# A nanobody against a monooxygenase strand and its neighboring loops

An arginine, with a leucine just before it and a glutamate two places after, marks a strand of the antibiotic biosynthesis monooxygenase from Siminovitchia fordii. The binder is a nanobody modelled against this strand and nearby loops. Every structure and outcome here is computed, and none has been confirmed by experiment.

Target sequence: MYIMIRKMVVTEGNAHKVIEQFSKEGIIEKQDGFIDVTVMKEKARRGEETVVAMIRWESEDHWKNWEKSDAHLAGHRAKKEQPKPDYLLRTEVSMYTVQTIKKAAN

Starting nanobody: EVQLQASGGGLVQPGGSLRLSCAASGITFSSYDVSWYRQAPGKQREVVATIQKDGHPGYQDSVEGRFTISRDMAKNTVYLQMNSLKPEDTAVYFCNARKDFNPRDEYWGQGTQVTVSS

Predicted starting complex, target first:
């Protein structure tokens, strides 16, 4: 299992704009090996809101296939033609290979 | 040791302008997101503007169009040009540098007072 963590810090009151981007129906959820995306919001502090998107893939190879896909590249080109929003303060992307999962006892 | 030196505060009339400077030693701003925060009496410290390490600026809604954040990489200095100042901009202004989301890579400058009064 392979996980992308995207952290986005925006000015207070603007987190919903980022969250809505991940809520829209897209093409990523139809990709082979896509598991889910979880979008989380931290409580506002210092006039900032932090949104974290956790995107889960069955394997690193599934993620690489998505990243190289025509559909992903087309979406990436479309975003480059738009100016970055002025409410976006910081972004960070990190990749993780899952080592273990502790499940609830049933 | 890392030092951030904030300067350029003062007393100004409404509609006036000030330019704040944040000069760094011990780090190079090219690897850091640099922000200006402000704290008014009795209020929490809040972000005003950020210039990301790639040069992209971001602003709090209340200052957009009036304030401009910029940097001079040769002088290792970040600026906040504040135009059309209002009494509600009165605060102590702090510069902040962060390399990533690790709190150990965060640095704060001393505050500089900005007072906007008739």
């Amino acid at each position: 299992m392979y996980i992308m963590i995207r952290k986005m810090v925006v000015t207070e009151g603007n987190a919903h704009k980022v969250i809505e981007q991940f809520s829209k129906e897209g093409i990523i959820e139809k990709q082979d090996g896509f598991i889910d995306v979880t979008v989380m919001k931290e409580k506002a502090r210092r006039g900032e809101e932090t949104v974290v998107a956790m995107i889960r893939w069955e394997s690193e190879d599934h993620w690489k296939n998505w990243e190289k896909s025509d559909a992903h590249l087309a979406g990436h080109r479309a975003k480059k033609e738009q100016p970055k929003p002025d409410y976006l303060l910081r972004t960070e992307v990190s990749m993780y290979t899952v080592q273990t999962i502790k499940k609830a006892a049933n | 040791e890392v030092q951030l030196q904030a300067s350029g505060g003062g007393l100004v009339q409404p509609g006036g302008s000030l330019r704040l400077s944040c000069a760094a030693s011990g780090i190079t701003f090219s690897s850091y997101d640099v922000s200006w925060y402000r704290q008014a009496p009795g209020k929490q410290r809040e972000v005003v503007a950020t210039i990301q390490k790639d040069g992209h600026p971001g602003y709090q809604d209340s200052v957009e169009g009036r304030f401009t954040i910029s940097r001079d990489m040769a002088k290792n200095t970040v600026y906040l040009q504040m135009n059309s100042l209002k009494p509600e901009d009165t605060a102590v202004y702090f510069c902040n540098a962060r390399k990533d989301f690790n709190p150990r890579d965060e640095y704060w400058g001393q505050g500089t007072q900005v007072t906007v009064s008739s």

Residues are numbered sequentially along each chain, without an antibody numbering scheme. Each step mutates the nanobody and is compared with the current lead, the best design so far.

## CDR2 and CDR3 along the Arg90 strand

Q: Are T50I and D100K together predicted to weaken or strengthen binding?

A: They weaken it greatly. In the starting design, Thr50 in CDR2 rests on the target's Leu89, and Asp100 in CDR3 lies near the target's like-charged Glu92. The variant cannot be placed reliably, so neither mutation can be singled out.

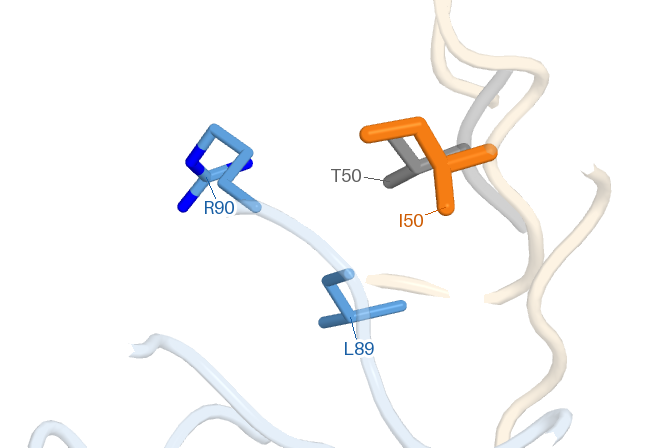
T50I beside target Leu89 and Arg90, with the old side chain gray, the new one orange and target residues blue. Here and below, any dashes link polar atoms that lie close in one sampled model; some don't hold up in repeat predictions, and the text doesn't count them.

Q: Would Y59R with D100L strengthen the modelled grip?

A: Yes, and this becomes the current lead. Arg59 in CDR2 keeps tyrosine's backbone hydrogen bond to the target's Asp86 and adds a salt bridge. Leu100 sheds the charge conflict and packs against the target's Lys7, Val9, Arg90, Thr91 and Glu92, whose longer side chains offer nonpolar stems. Either mutation could supply the gain.

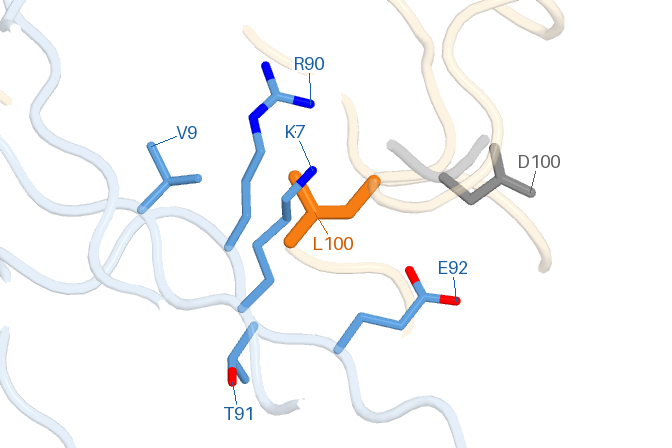
D100L with target Lys7, Val9, Arg90, Thr91 and Glu92.

Q: What do H56M and K99R do to predicted affinity?

A: They lower it sharply. The lead's His56, in CDR2, leans on the target's Lys84, while Lys99 in CDR3 has no lasting contact. Methionine lacks histidine's polar ring, but with no dependable model of the variant, the cause stays open.

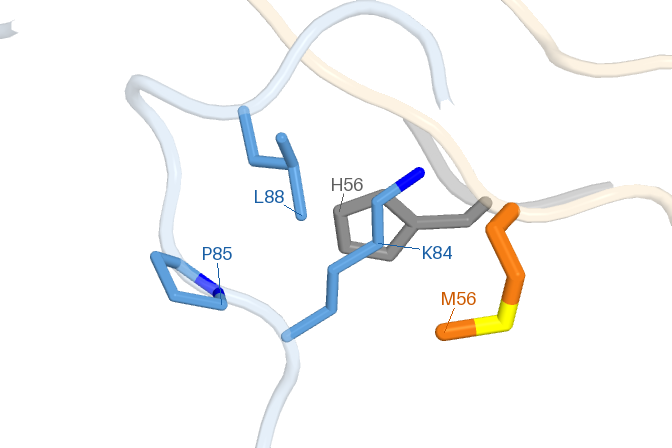
H56M near target Lys84, Pro85 and Leu88.

Q: The R98G variant is predicted to bind better than the current lead. Agree or disagree?

A: Agree, and R98G is carried forward. Arg98 in CDR3 presses on the target's Arg90 and sits near its Arg46, all positively charged. Glycine makes no stable contact, so relief of repulsion is the likely benefit. The binder's Tyr37 also gains a hydrogen bond to Arg46.

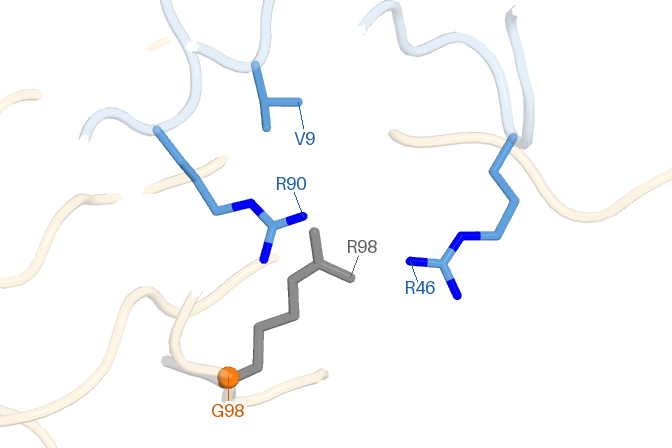
R98G with target Val9, Arg46 and Arg90.

Q: Is the modelled binder improved by K53R and F101L?

A: It appears not; predicted binding worsens greatly. Arg53 in CDR2 preserves lysine's salt bridge to the target's Glu92. Phe101 in CDR3 covers the target's Ile5, Lys7, Glu92, Val93 and Ser94, whereas leucine loses Ile5 while adding a backbone hydrogen bond to Glu92. The lost ring may matter, though the mutations are not separated.

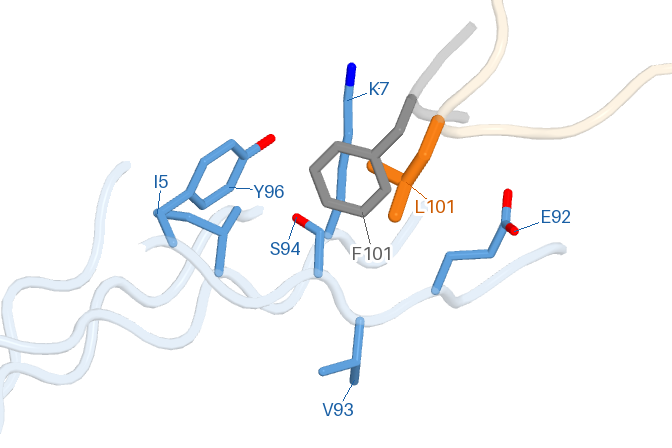
F101L with target Ile5, Lys7, Glu92, Val93, Ser94 and Tyr96.

## Around Leu89 and the Asp86 loop

Q: Would the Q52S variant be expected to lose grip?

A: No, its predicted grip stays about the same, and the lead is unchanged. Gln52 in CDR2 lies against the target's Leu89 and Arg90 and hydrogen-bonds to the Leu89 backbone. Serine only grazes Leu89, suggesting that glutamine's contacts add little overall.

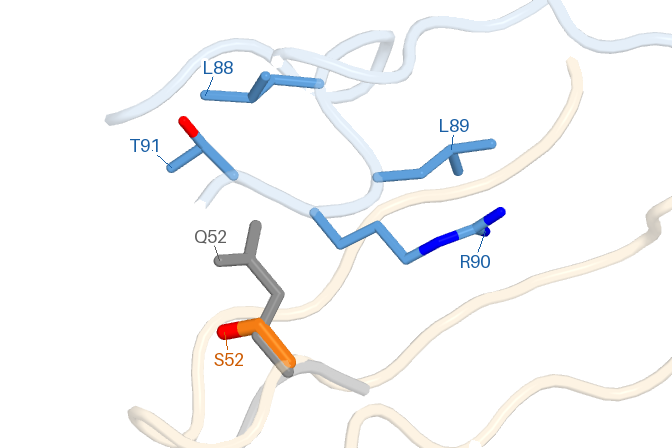
Q52S with target Leu88, Leu89, Arg90 and Thr91.

Q: Do D33K, R59H and K99A weaken or strengthen predicted binding?

A: They weaken it severely. The lead's Asp33, in CDR1, touches the target's Arg90, and its Lys99 just brushes the target's Glu92. Lys33 might repel Arg90, and the mostly neutral His59 would probably lose the salt bridge to the target's Asp86. No reliable complex emerges to confirm either idea.

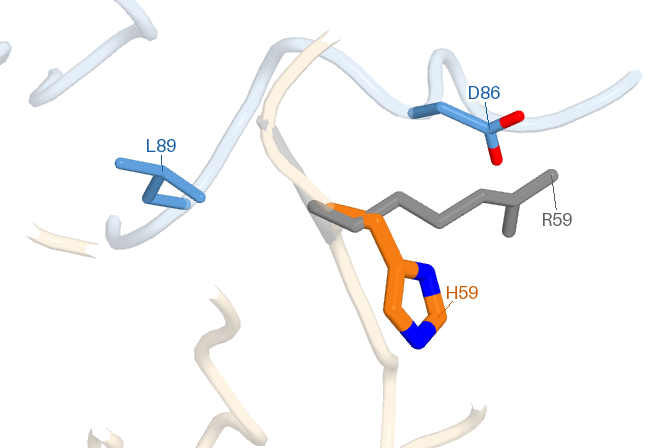
R59H laid onto the earlier design's pose, near target Asp86 and Leu89.

Q: Would H56D, R59N and L100N strengthen the computed grip?

A: No, they weaken it greatly and leave the placement uncertain. The mutations remove the ring on the target's Lys84, the charge paired with its Asp86 and the nonpolar side chain on its Arg90 strand. Any of these losses could be responsible.

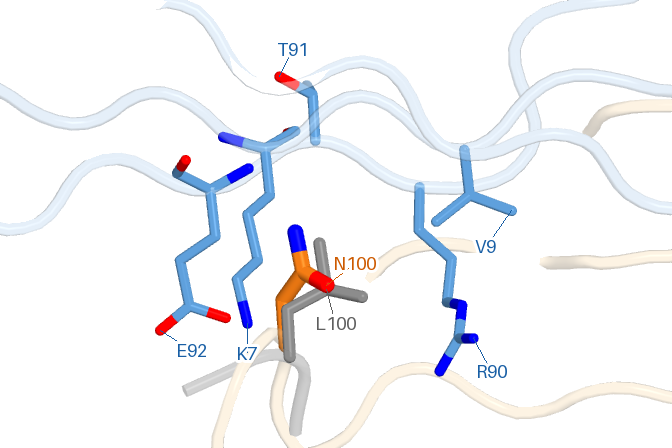
L100N laid onto the earlier design's pose, with target Lys7, Val9, Arg90, Thr91 and Glu92.

Q: What does G58K do to predicted affinity?

A: It lowers it steeply. Gly58 in CDR2 skims the target's Asp86, Leu88 and Leu89. Lysine packs against them and hydrogen-bonds to the target's Pro85 backbone, but the binder's Arg59 loses its backbone bond and salt bridge to Asp86. A side chain here seems to displace a more valuable neighbor.

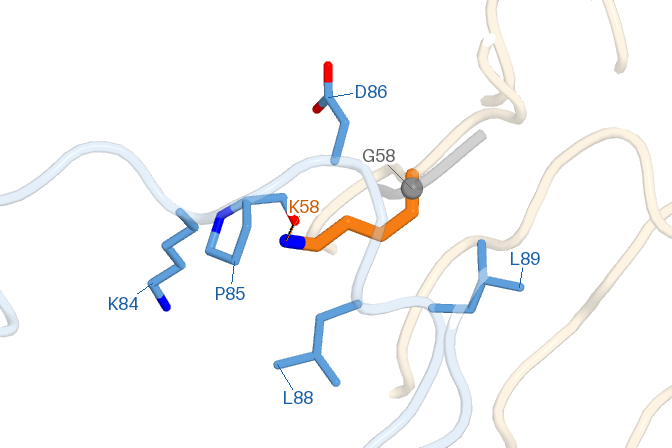
G58K with target Lys84, Pro85, Asp86, Leu88 and Leu89.

Q: The variant with T50S, Q52S and N102D is a better predicted binder than the current lead. Agree or disagree?

A: Agree, and all three are carried forward. Ser50 keeps the target's Leu89 but gives up threonine's contact with Arg90, and Ser52 again scarcely reaches Leu89. Position 102 in CDR3 has no persistent contact before or after. Q52S alone is neutral, so the gain presumably needs another of these mutations, but the contacts do not explain it.

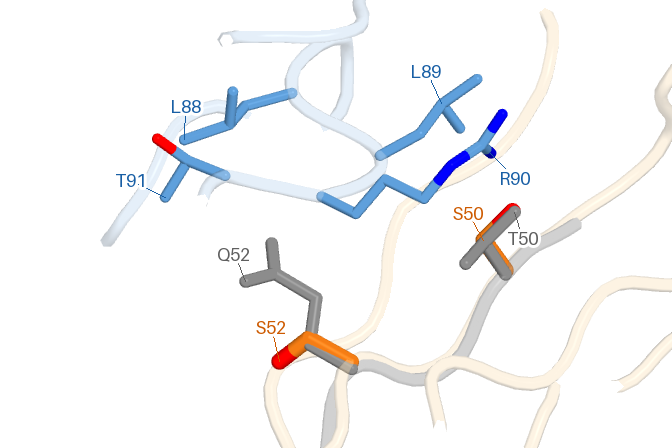
Q52S and T50S with target Leu88, Leu89, Arg90 and Thr91.

Q: Is predicted binding improved by S35E?

A: It appears not; it becomes far worse. Ser35 in CDR1 lightly touches the target's Arg90. Glutamate might seem a natural partner, yet the variant finds no convincing position. It may be too large or too costly to bury here.

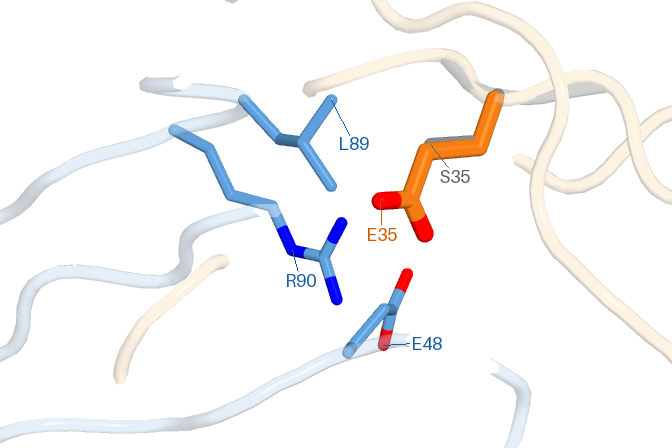
S35E laid onto the earlier design's pose, near target Glu48, Leu89 and Arg90.

Q: If the G58E variant were made, would it be expected to lose grip?

A: Yes, its predicted grip loosens drastically, with no trustworthy arrangement. Glutamate would bring negative charge near the target's Asp86. Since lysine also fares badly, however, lack of room or a need for glycine's flexible backbone is the likelier explanation.

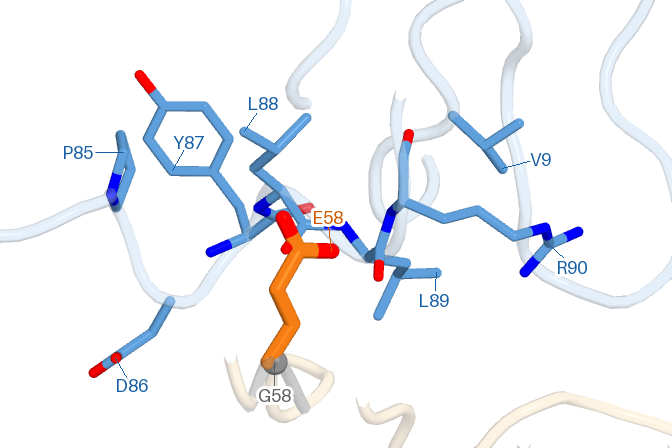
G58E laid onto the earlier design's pose, with target Val9 and the stretch from Pro85 to Arg90.

Q: Does S50L weaken or strengthen modelled binding?

A: It weakens it greatly. Leucine extends serine's contact with the target's Leu89 to Arg90, and the binder's Asp33 gains a salt bridge to Arg90. These added contacts do not account for the drop, though a preference for small side chains would fit the earlier steps at position 50.

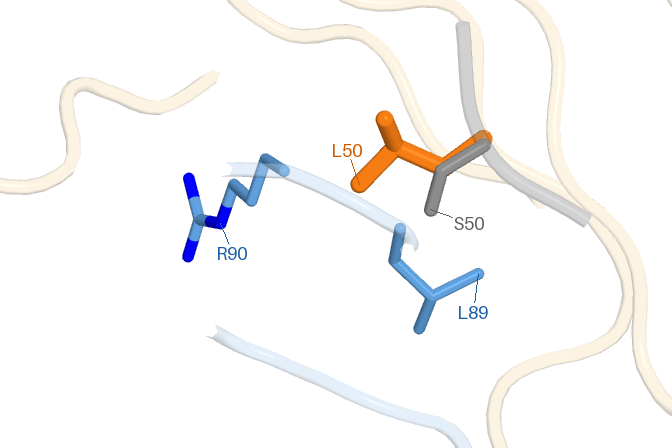
S50L against target Leu89 and Arg90.

## From Asp86 to the CDR3 patch

Q: Would R59Y with L100D strengthen the predicted grip?

A: No, it weakens greatly, and the complex cannot be modelled with assurance. Restoring these starting residues removes the charge that pairs with the target's Asp86 and replaces nonpolar packing with an acid near its Glu92. This supports the pair's value without separating their roles.

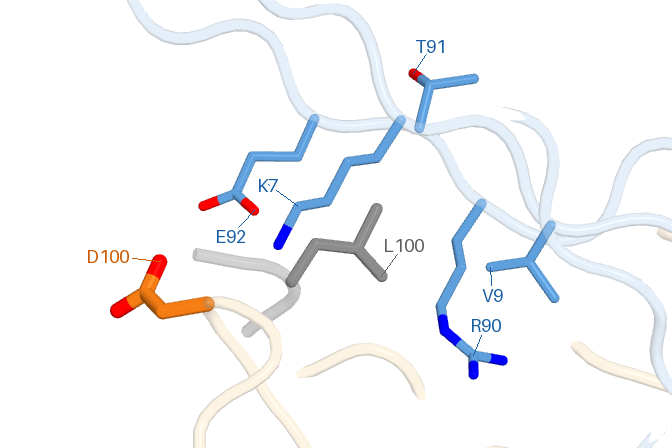
L100D laid onto the earlier design's pose, with target Lys7, Val9, Arg90, Thr91 and Glu92.

Q: What do D33E and L100I do to computed affinity?

A: They lower it sharply. Glu33 still touches the target's Arg90 but comes near the target's like-charged Glu92. Ile100 keeps leucine's contacts and adds the target's Val9. Repulsion or isoleucine's different branching could be the cause.

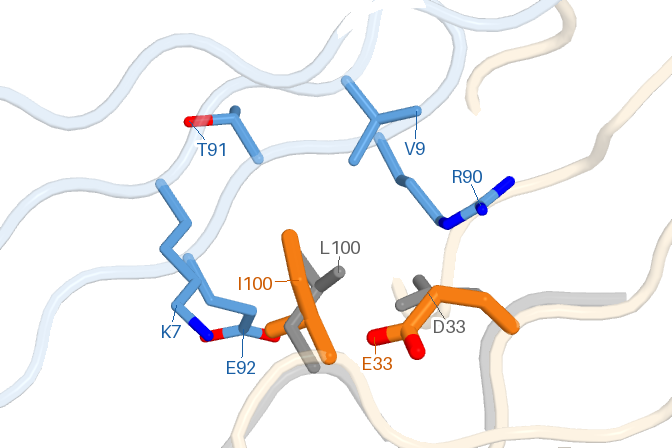
L100I and D33E with target Lys7, Val9, Arg90, Thr91 and Glu92.

Q: The variant with S50T, R59Y and F101W is predicted to outperform the current lead. Agree or disagree?

A: Disagree; predicted binding is far worse, and no credible placement is found. Thr50 adds bulk by the target's Leu89, Tyr59 cannot form a salt bridge with its Asp86, and Trp101 may crowd the patch around its Ile5. Their shares are unknown.

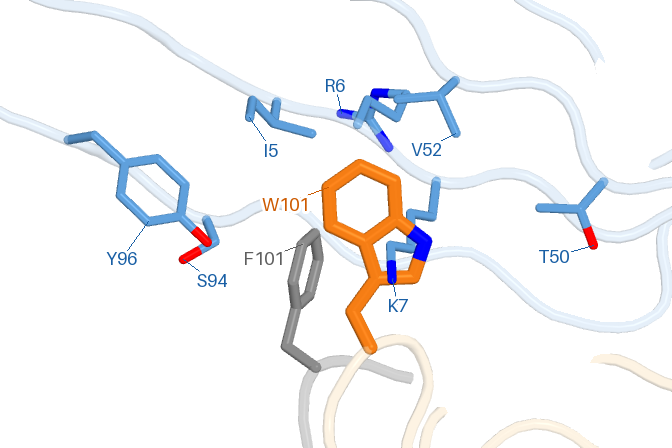
F101W laid onto the earlier design's pose, with target Ile5, Arg6, Lys7, Thr50, Val52, Ser94 and Tyr96.

## What the target asks of a binder

The best design carries T50S, Q52S, Y59R, R98G, D100L and N102D. It is predicted to bind far better than the start, although its interface is modelled with only moderate confidence.

Final nanobody: EVQLQASGGGLVQPGGSLRLSCAASGITFSSYDVSWYRQAPGKQREVVASISKDGHPGRQDSVEGRFTISRDMAKNTVYLQMNSLKPEDTAVYFCNAGKLFDPRDEYWGQGTQVTVSS

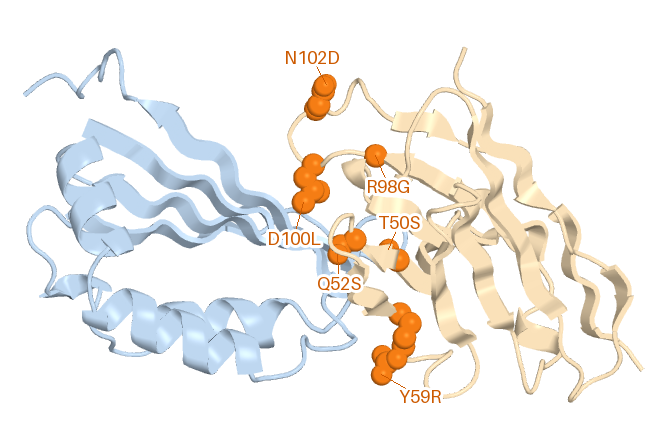
The final complex, with the target pale blue, the binder pale orange and side chains that differ from the start as orange spheres.

The predictions favor nonpolar CDR3 side chains across the target's strands: Leu100 over Lys7 and Arg90 to Glu92, and Phe101 reaching Ile5, Val93 and Ser94. They favor positive partners for the target's acids, Arg59 for Asp86 and Lys53 for Glu92. Support for these choices comes from combined mutations. The binder's Asp33 on Arg90 and His56 on Lys84 persist, as do the untested framework contacts of Tyr37, Val47 and Trp108 around the target's Arg46.

Elsewhere the predictions favor small residues: glycine at binder positions 58 and 98, and serine at 35 and 50, with serine also tolerated at 52. They disfavor bulk beside the target's Leu89, arginine at 98 facing its Arg46 and Arg90, and probably acids close to its Glu92.